Mutating a minibinder against a Selenomonas ruminantium nucleotidyltransferase

The target is a predicted nucleotidyltransferase from Selenomonas ruminantium, possibly a single domain of the full protein.

Target sequence: MMQINELMMDYVKELKKIYGHKLMRVSLFGSYARGDNRAYSDINVFVLVDGTENDLHDYSDRLYEMTVEFNMKNDVDVQTLVMSTEYYNKWKYVHPLILNIKDEEIRFYGSLA

The site combines strand residues, including Q79, L81 and M83, with a helix-and-loop stretch carrying Y87, W91, V94, H95, P96 and L97. The target's F29, E53 and N54 also contribute. The binder is a helical minibinder of 64 residues that faces this surface with its first two helices.

Starting binder sequence: MSRRERRRRLKKFLEEVKENVKDPEEMEHIIFYFYQWIRNVYGDPDSFVEAIMRELLELLERLR

This is the structural model for those sequences.
Amino acid sequence: MMQINELMMDYVKELKKIYGHKLMRVSLFGSYARGDNRAYSDINVFVLVDGTENDLHDYSDRLYEMTVEFNMKNDVDVQTLVMSTEYYNKWKYVHPLILNIKDEEIRFYGSLA
Amino acid sequence: MSRRERRRRLKKFLEEVKENVKDPEEMEHIIFYFYQWIRNVYGDPDSFVEAIMRELLELLERLR
């Protein structure tokens, strides 16, 4: 079975093909980041993309199709949560999801937070 | 994080939403990401978290 680090680096390569220079951060969060995952736990991936929430719609089909293929090829269950920099920066001090991610994330790709 | 600290943070979050969100589309995004947080909480949401979700949904309905 492929190690989580190698799997995440492969997923980052696919995300770069989709988002290009708009890709700002890719992090593992949830049970895999905490180290309390089970054999069949989802792999929760946080993806931060430069732009607005509306901009994200342009990428959603490509992201979905790539992730399905990635999951089938690697026999894993990556679940991707995408957020815009506009939303992240506005809500990062109070929104419980963002605070939770900041507390536990393991970054695999990233510009300055 | 303690239950008390989590509740304090959630109250602050709800206050900021009430003060700053006037657009139903933005409220929909707030609710979407709050739901994602619930899915990733280390156990079942308690009645306080459920009450926050109800408040957010009521706010959305008032904006529509």

Nothing here rests on measurement; every structure and every effect is a prediction. Each design is made from, and compared with, the best one so far, the incumbent.

The first design is I30Q, in binder helix 2. The isoleucine lies against target Y87 and W91 and makes a backbone hydrogen bond to H95. The predicted effect on binding is an improvement. Glutamine stays against both rings and adds a hydrogen bond to Y87, although the bond to H95 goes. Binder V41 picks up target N100, while binder E26, W37 and N40 each give up an interaction. The gain plausibly comes from a side chain that can both lie along the aromatics and satisfy a polar group. This design becomes the incumbent.

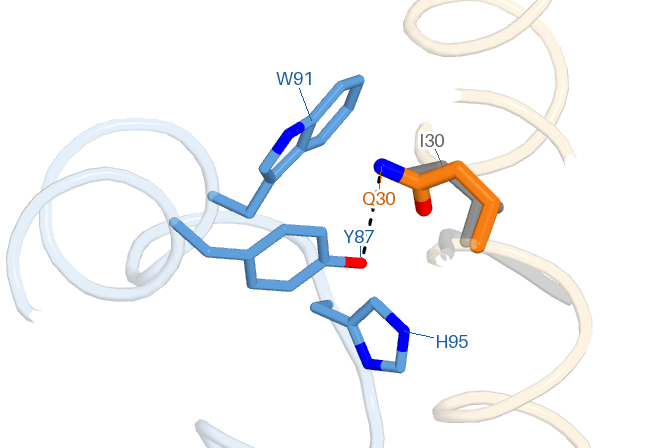
I30Q beside target Y87, W91 and H95, with the old side chain in gray, the new one in orange and target residues in blue. Dashes in these pictures mark polar contacts in a single prediction; some don't hold up in repeat predictions, and the text doesn't count them.

F32I changes a helix 2 phenylalanine that only grazes target L81. The mutation likely makes a looser binder than the incumbent, by prediction. Isoleucine finds no lasting contact with the target. So faint a lost contact hardly explains the result, though a beta-branched residue may also suit the helix less well.

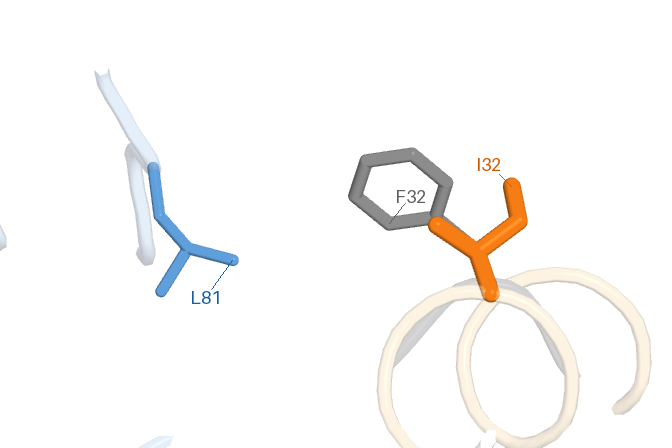
F32I, shown with target L81.

R9Q+N40F alters both helices. R9, in helix 1, has no stable partner on the target, and N40, in helix 2, just brushes target F29 and N44. With the pair introduced, predicted affinity rises. F40 settles against target F29, N44, Q79 and L81, and Q9 reaches P96 and L99. Binder R39 gains a hydrogen bond to target Q79, while binder F34 eases away from P96. A ring covering surface that asparagine scarcely reached is an attractive explanation, but neither mutation is tested alone, so the credit is shared. Both join Q30 in the incumbent.

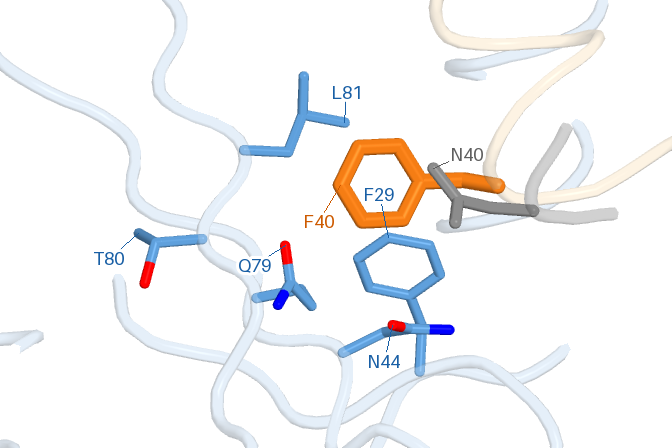
N40F among target F29, N44, Q79, T80 and L81.

E16S shortens a helix 1 glutamate that rests on target V94. The computed result is a wash, and the incumbent stays. Serine only skims target W91 and V94, which suggests that the glutamate's contact is worth little.

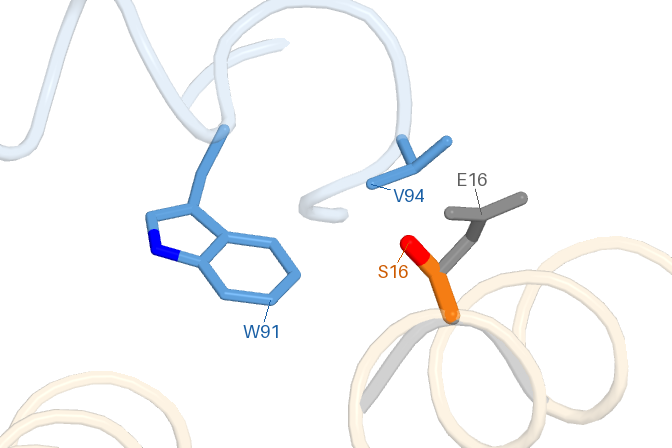
E16S near target W91 and V94.

E16Y+Q30W puts aromatics in place of E16, on target V94, and Q30, which touches W91 and hydrogen-bonds to Y87. The pair is predicted to make a much looser binder. Y16 contacts target W91 and V94, and W30 contacts W91 and H95 but abandons Y87. Binder Q9, K12 and V17 lose contacts as F13 and E26 gain some. I suspect the indole is too bulky for position 30 and disturbs the seating of helix 1, though the tyrosine may contribute.

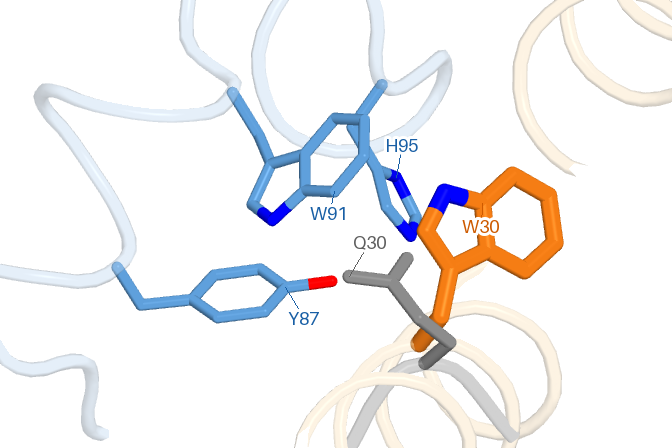
Q30W with target Y87, W91 and H95.

F34L trims a helix 2 ring in marginal contact with target H95 and P96. With leucine there, modelled affinity holds steady, and the mutation is not kept. L34 has no persistent target contact. Binder F13 gains target W91, while binder K12 loses V94 and Y33 loses L97. The ring at 34 seems to add little to this interface.

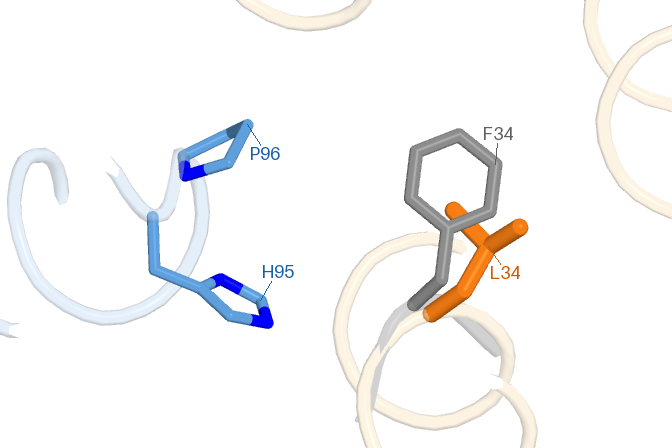
F34L next to target H95 and P96.

E16K reverses the charge of the helix 1 residue lying on target V94. The prediction is a probable wash, so glutamate stays. Lysine touches V94 just as glutamate does. Presumably the contact uses the aliphatic stem that both have, and the charge at the tip matters little.

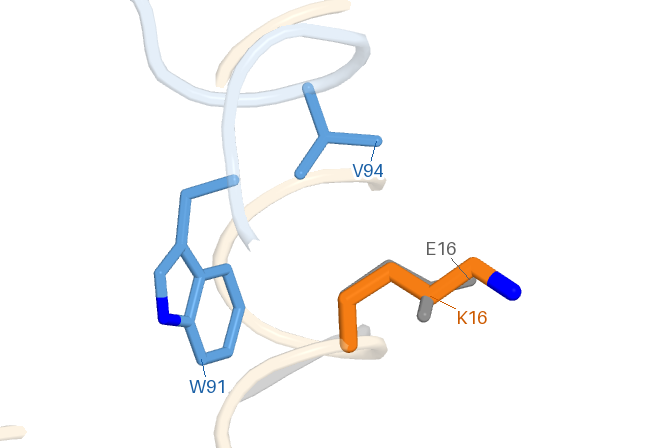
E16K alongside target W91 and V94.

Q9M+H29Y replaces binder Q9, which lies on target P96 and L99, and binder H29, which meets E53 and Y87 from helix 2. The result is expected to bind far more loosely than the incumbent. Yet both new residues keep those partners, Y29 adds a hydrogen bond to target N54, and binder F34 regains P96. The contacts do not explain the loss, and we cannot say which mutation causes it.

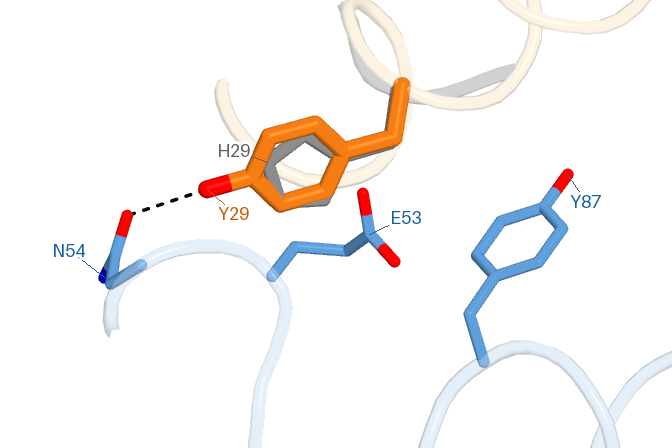
H29Y with target E53, N54 and Y87.

Q30R puts a longer, charged side chain where glutamine lies against target Y87 and W91 and bonds to the tyrosine. With arginine introduced, predicted affinity falls sharply. The modelled arrangement is too uncertain to read contacts from. Possibly a guanidinium group cannot be housed where the neutral amide fits, particularly with target K90 nearby.

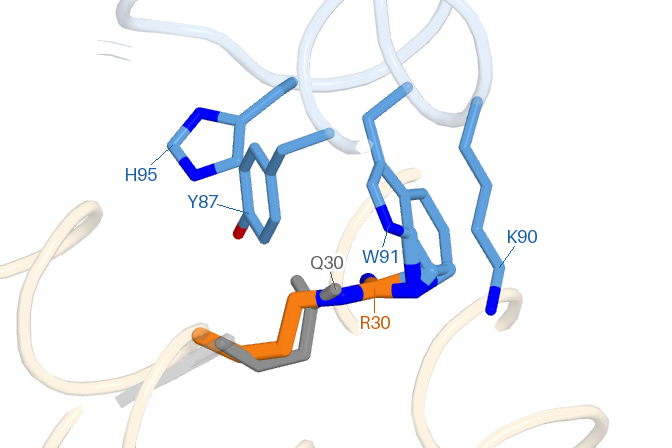
Q30R, shown with target Y87, K90, W91 and H95.

V21G+V41I changes a binder loop valine that touches target W91 and a helix 2 valine that touches N100. The predicted effect is an impairment. Glycine loses W91, whereas I41 keeps N100. New hydrogen bonds from binder E26 to W91 and binder W37 to N100 do not make up the difference. Uncovering part of W91 and loosening the loop could be the cost, but the isoleucine cannot be cleared.

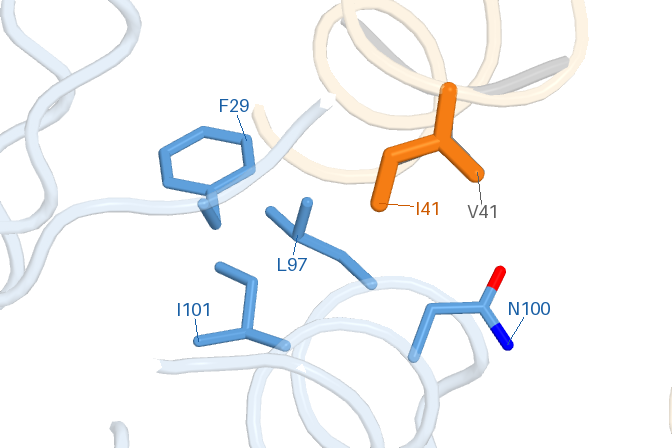
V41I among target F29, L97, N100 and I101.

Y33S removes a large ring from the middle of helix 2. The tyrosine contacts target E53, L81, M83, Y87, H95 and L97, and hydrogen-bonds to E53 and the backbone of V82. The mutation is predicted to leave a far looser binder. Serine hydrogen-bonds to target Y87 and H95 but reaches none of the other partners, and binder E25 loses its hydrogen bond to N54. The likely trouble is a vacated hydrophobic pocket, for which nearby polar contacts are a poor exchange.

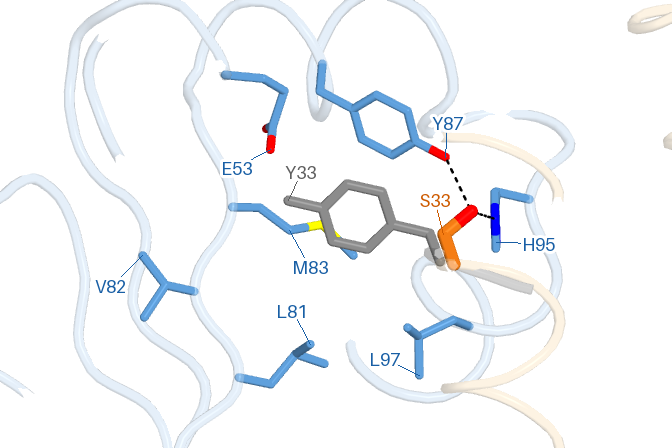
Y33S amid target E53, L81, V82, M83, Y87, H95 and L97.

L10H+Y33F changes a helix 1 leucine on target P96 and takes from Y33 the hydroxyl that bonds to E53 and V82. With both introduced, computed affinity drops steeply. H10 still touches P96. F33 stays against target E53, L81, M83 and Y87, but loses the hydrogen bonds along with H95 and L97. The hydroxyl may anchor the ring, although a polar histidine at position 10 could carry its own penalty.

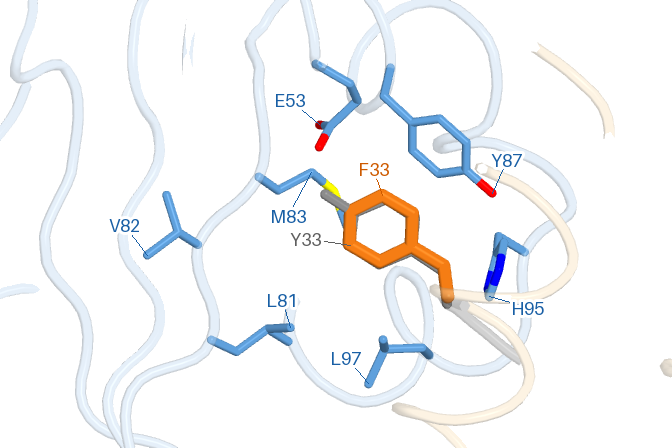
Y33F with target E53, L81, V82, M83, Y87, H95 and L97.

E25S shortens a helix 2 glutamate that hydrogen-bonds to target N54. For predicted binding this is a wash, and the incumbent is unchanged. Serine makes no regular contact with the target. The bond appears dispensable, perhaps because water can satisfy both partners about as well.

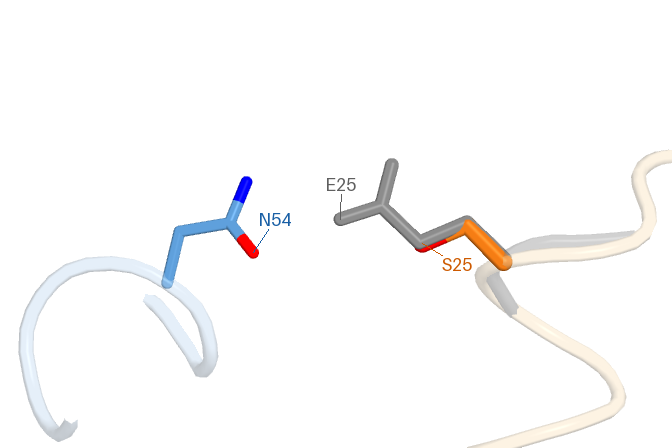
E25S and target N54.

Q30V+Y33L puts aliphatic residues in place of Q30, on target Y87 and W91, and Y33, which spans the pocket from H95 to E53 and V82. The pair makes a much looser binder in the prediction. V30 touches W91 and makes a backbone hydrogen bond to H95, but leaves Y87. L33 retains only target Y87, H95 and L97. Along helix 2, E25, Q36 and R39 lose their holds on target N54, L81 and Q79, respectively. The helix may be sitting differently, though this design cannot apportion the blame.

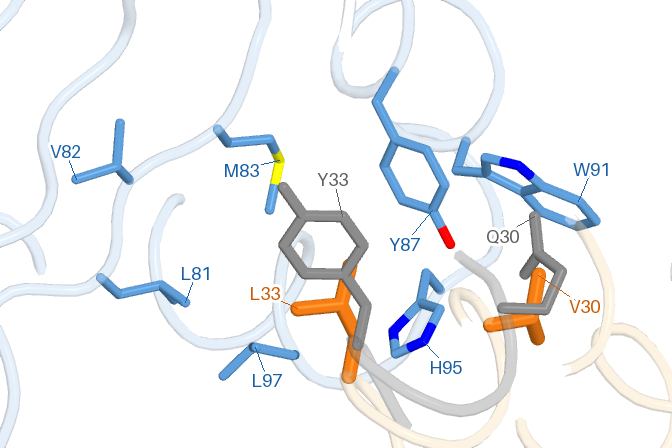
Q30V and Y33L with target L81, V82, M83, Y87, W91, H95 and L97.

Q30F offers a phenyl ring in place of the amide that bonds to target Y87 and lies beside W91. The predicted effect is a large impairment. F30 touches target Y87, W91 and H95 without the hydrogen bond, and binder K12 and V17 come away from V94 and W91. The design containing W30 loses these same helix 1 contacts, which supports the idea that a bulky ring here crowds its neighbours off the target.

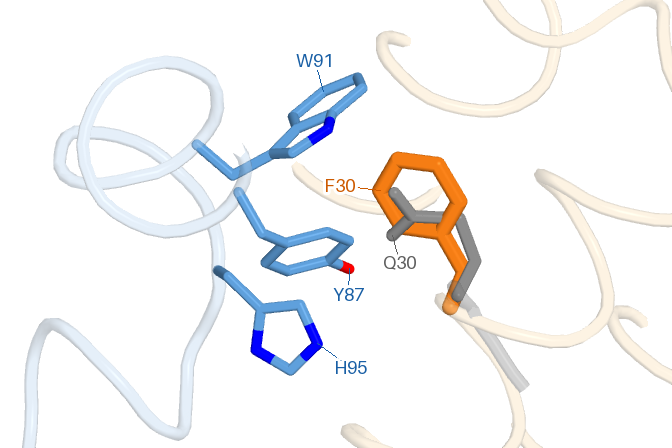
Q30F beside target Y87, W91 and H95.

E16V+Q30L makes two polar positions hydrophobic, the first resting on target V94 and the second on Y87 and W91. With these mutations, predicted affinity falls a long way. V16 touches W91 and V94. L30 lies against both target rings and has backbone hydrogen bonds to Y87 and H95, but its side chain has no polar group to offer. Since position 16 tolerates serine and lysine, leucine is the likelier culprit, though valine's poor helix propensity could also count.

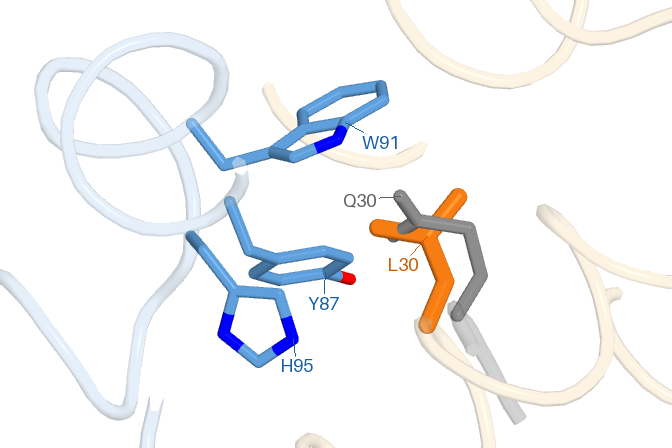
Q30L near target Y87, W91 and H95.

Y33L by itself replaces the tyrosine that fills the pocket around target L81, M83 and L97 and bonds to E53 and V82. The binder is predicted to be far looser than the incumbent. Leucine contacts only target M83, Y87 and L97, and binder E25, Q36 and R39 again lose their partners. Hydrophobicity without tyrosine's reach and hydroxyl seems insufficient. This mutation alone could account for the result of Q30V+Y33L, so the effect of valine at 30 remains unknown.

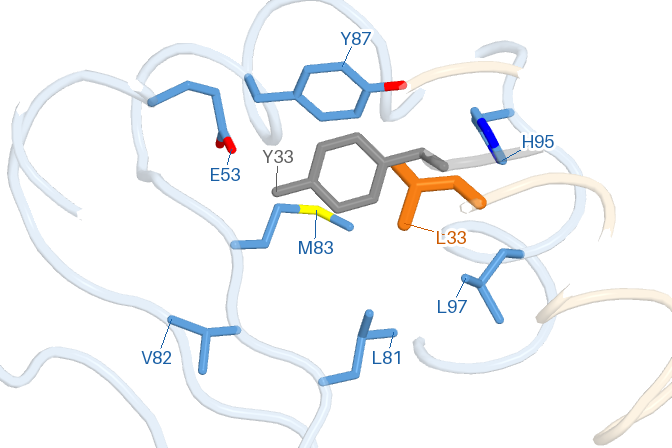
Y33L amid target E53, L81, V82, M83, Y87, H95 and L97.

The best design overall is the incumbent carrying R9Q+I30Q+N40F. It is predicted to bind far better than the starting binder, and its interface is modelled with confidence.

Final binder sequence: MSRRERRRQLKKFLEEVKENVKDPEEMEHQIFYFYQWIRFVYGDPDSFVEAIMRELLELLERLR

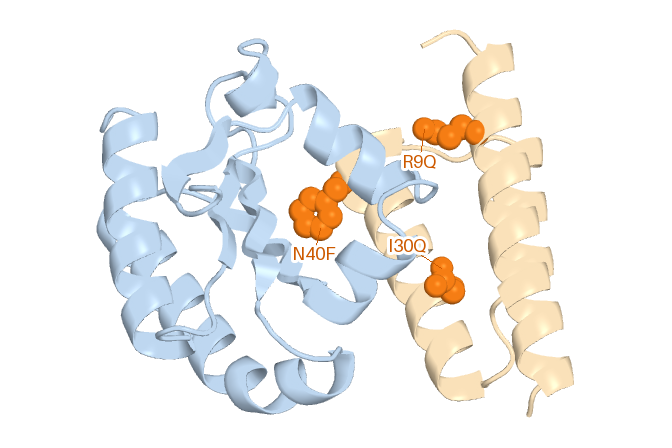
The whole final complex, with the target in pale blue, the binder in pale orange and the side chains changed by R9Q+I30Q+N40F as orange spheres.

The predictions favor a binder built around positions 30 and 33 of helix 2. At 33 they favor tyrosine, with its ring among target L81, M83, Y87, H95 and L97 and its hydroxyl reaching E53 and the V82 backbone. At 30 they favor glutamine, slim and neutral, lying against target W91 and hydrogen-bonding to Y87. Phenylalanine at 40, over target F29, N44, Q79 and L81, is favored together with glutamine at 9, on P96 and L99. Binder positions 16, 25 and 34 accept the single substitutions tried with little predicted change.

The predictions argue against shrinking Y33, putting arginine or an aromatic ring at 30, and replacing F32 with isoleucine. They also disfavor Q9M+H29Y, V21G+V41I, L10H+Y33F and E16V+Q30L, each judged only as a pair. On this largely hydrophobic site, the predictions favor side chains that fit and place their polar groups precisely, and extra bulk or extra contacts alone are no assurance of a gain.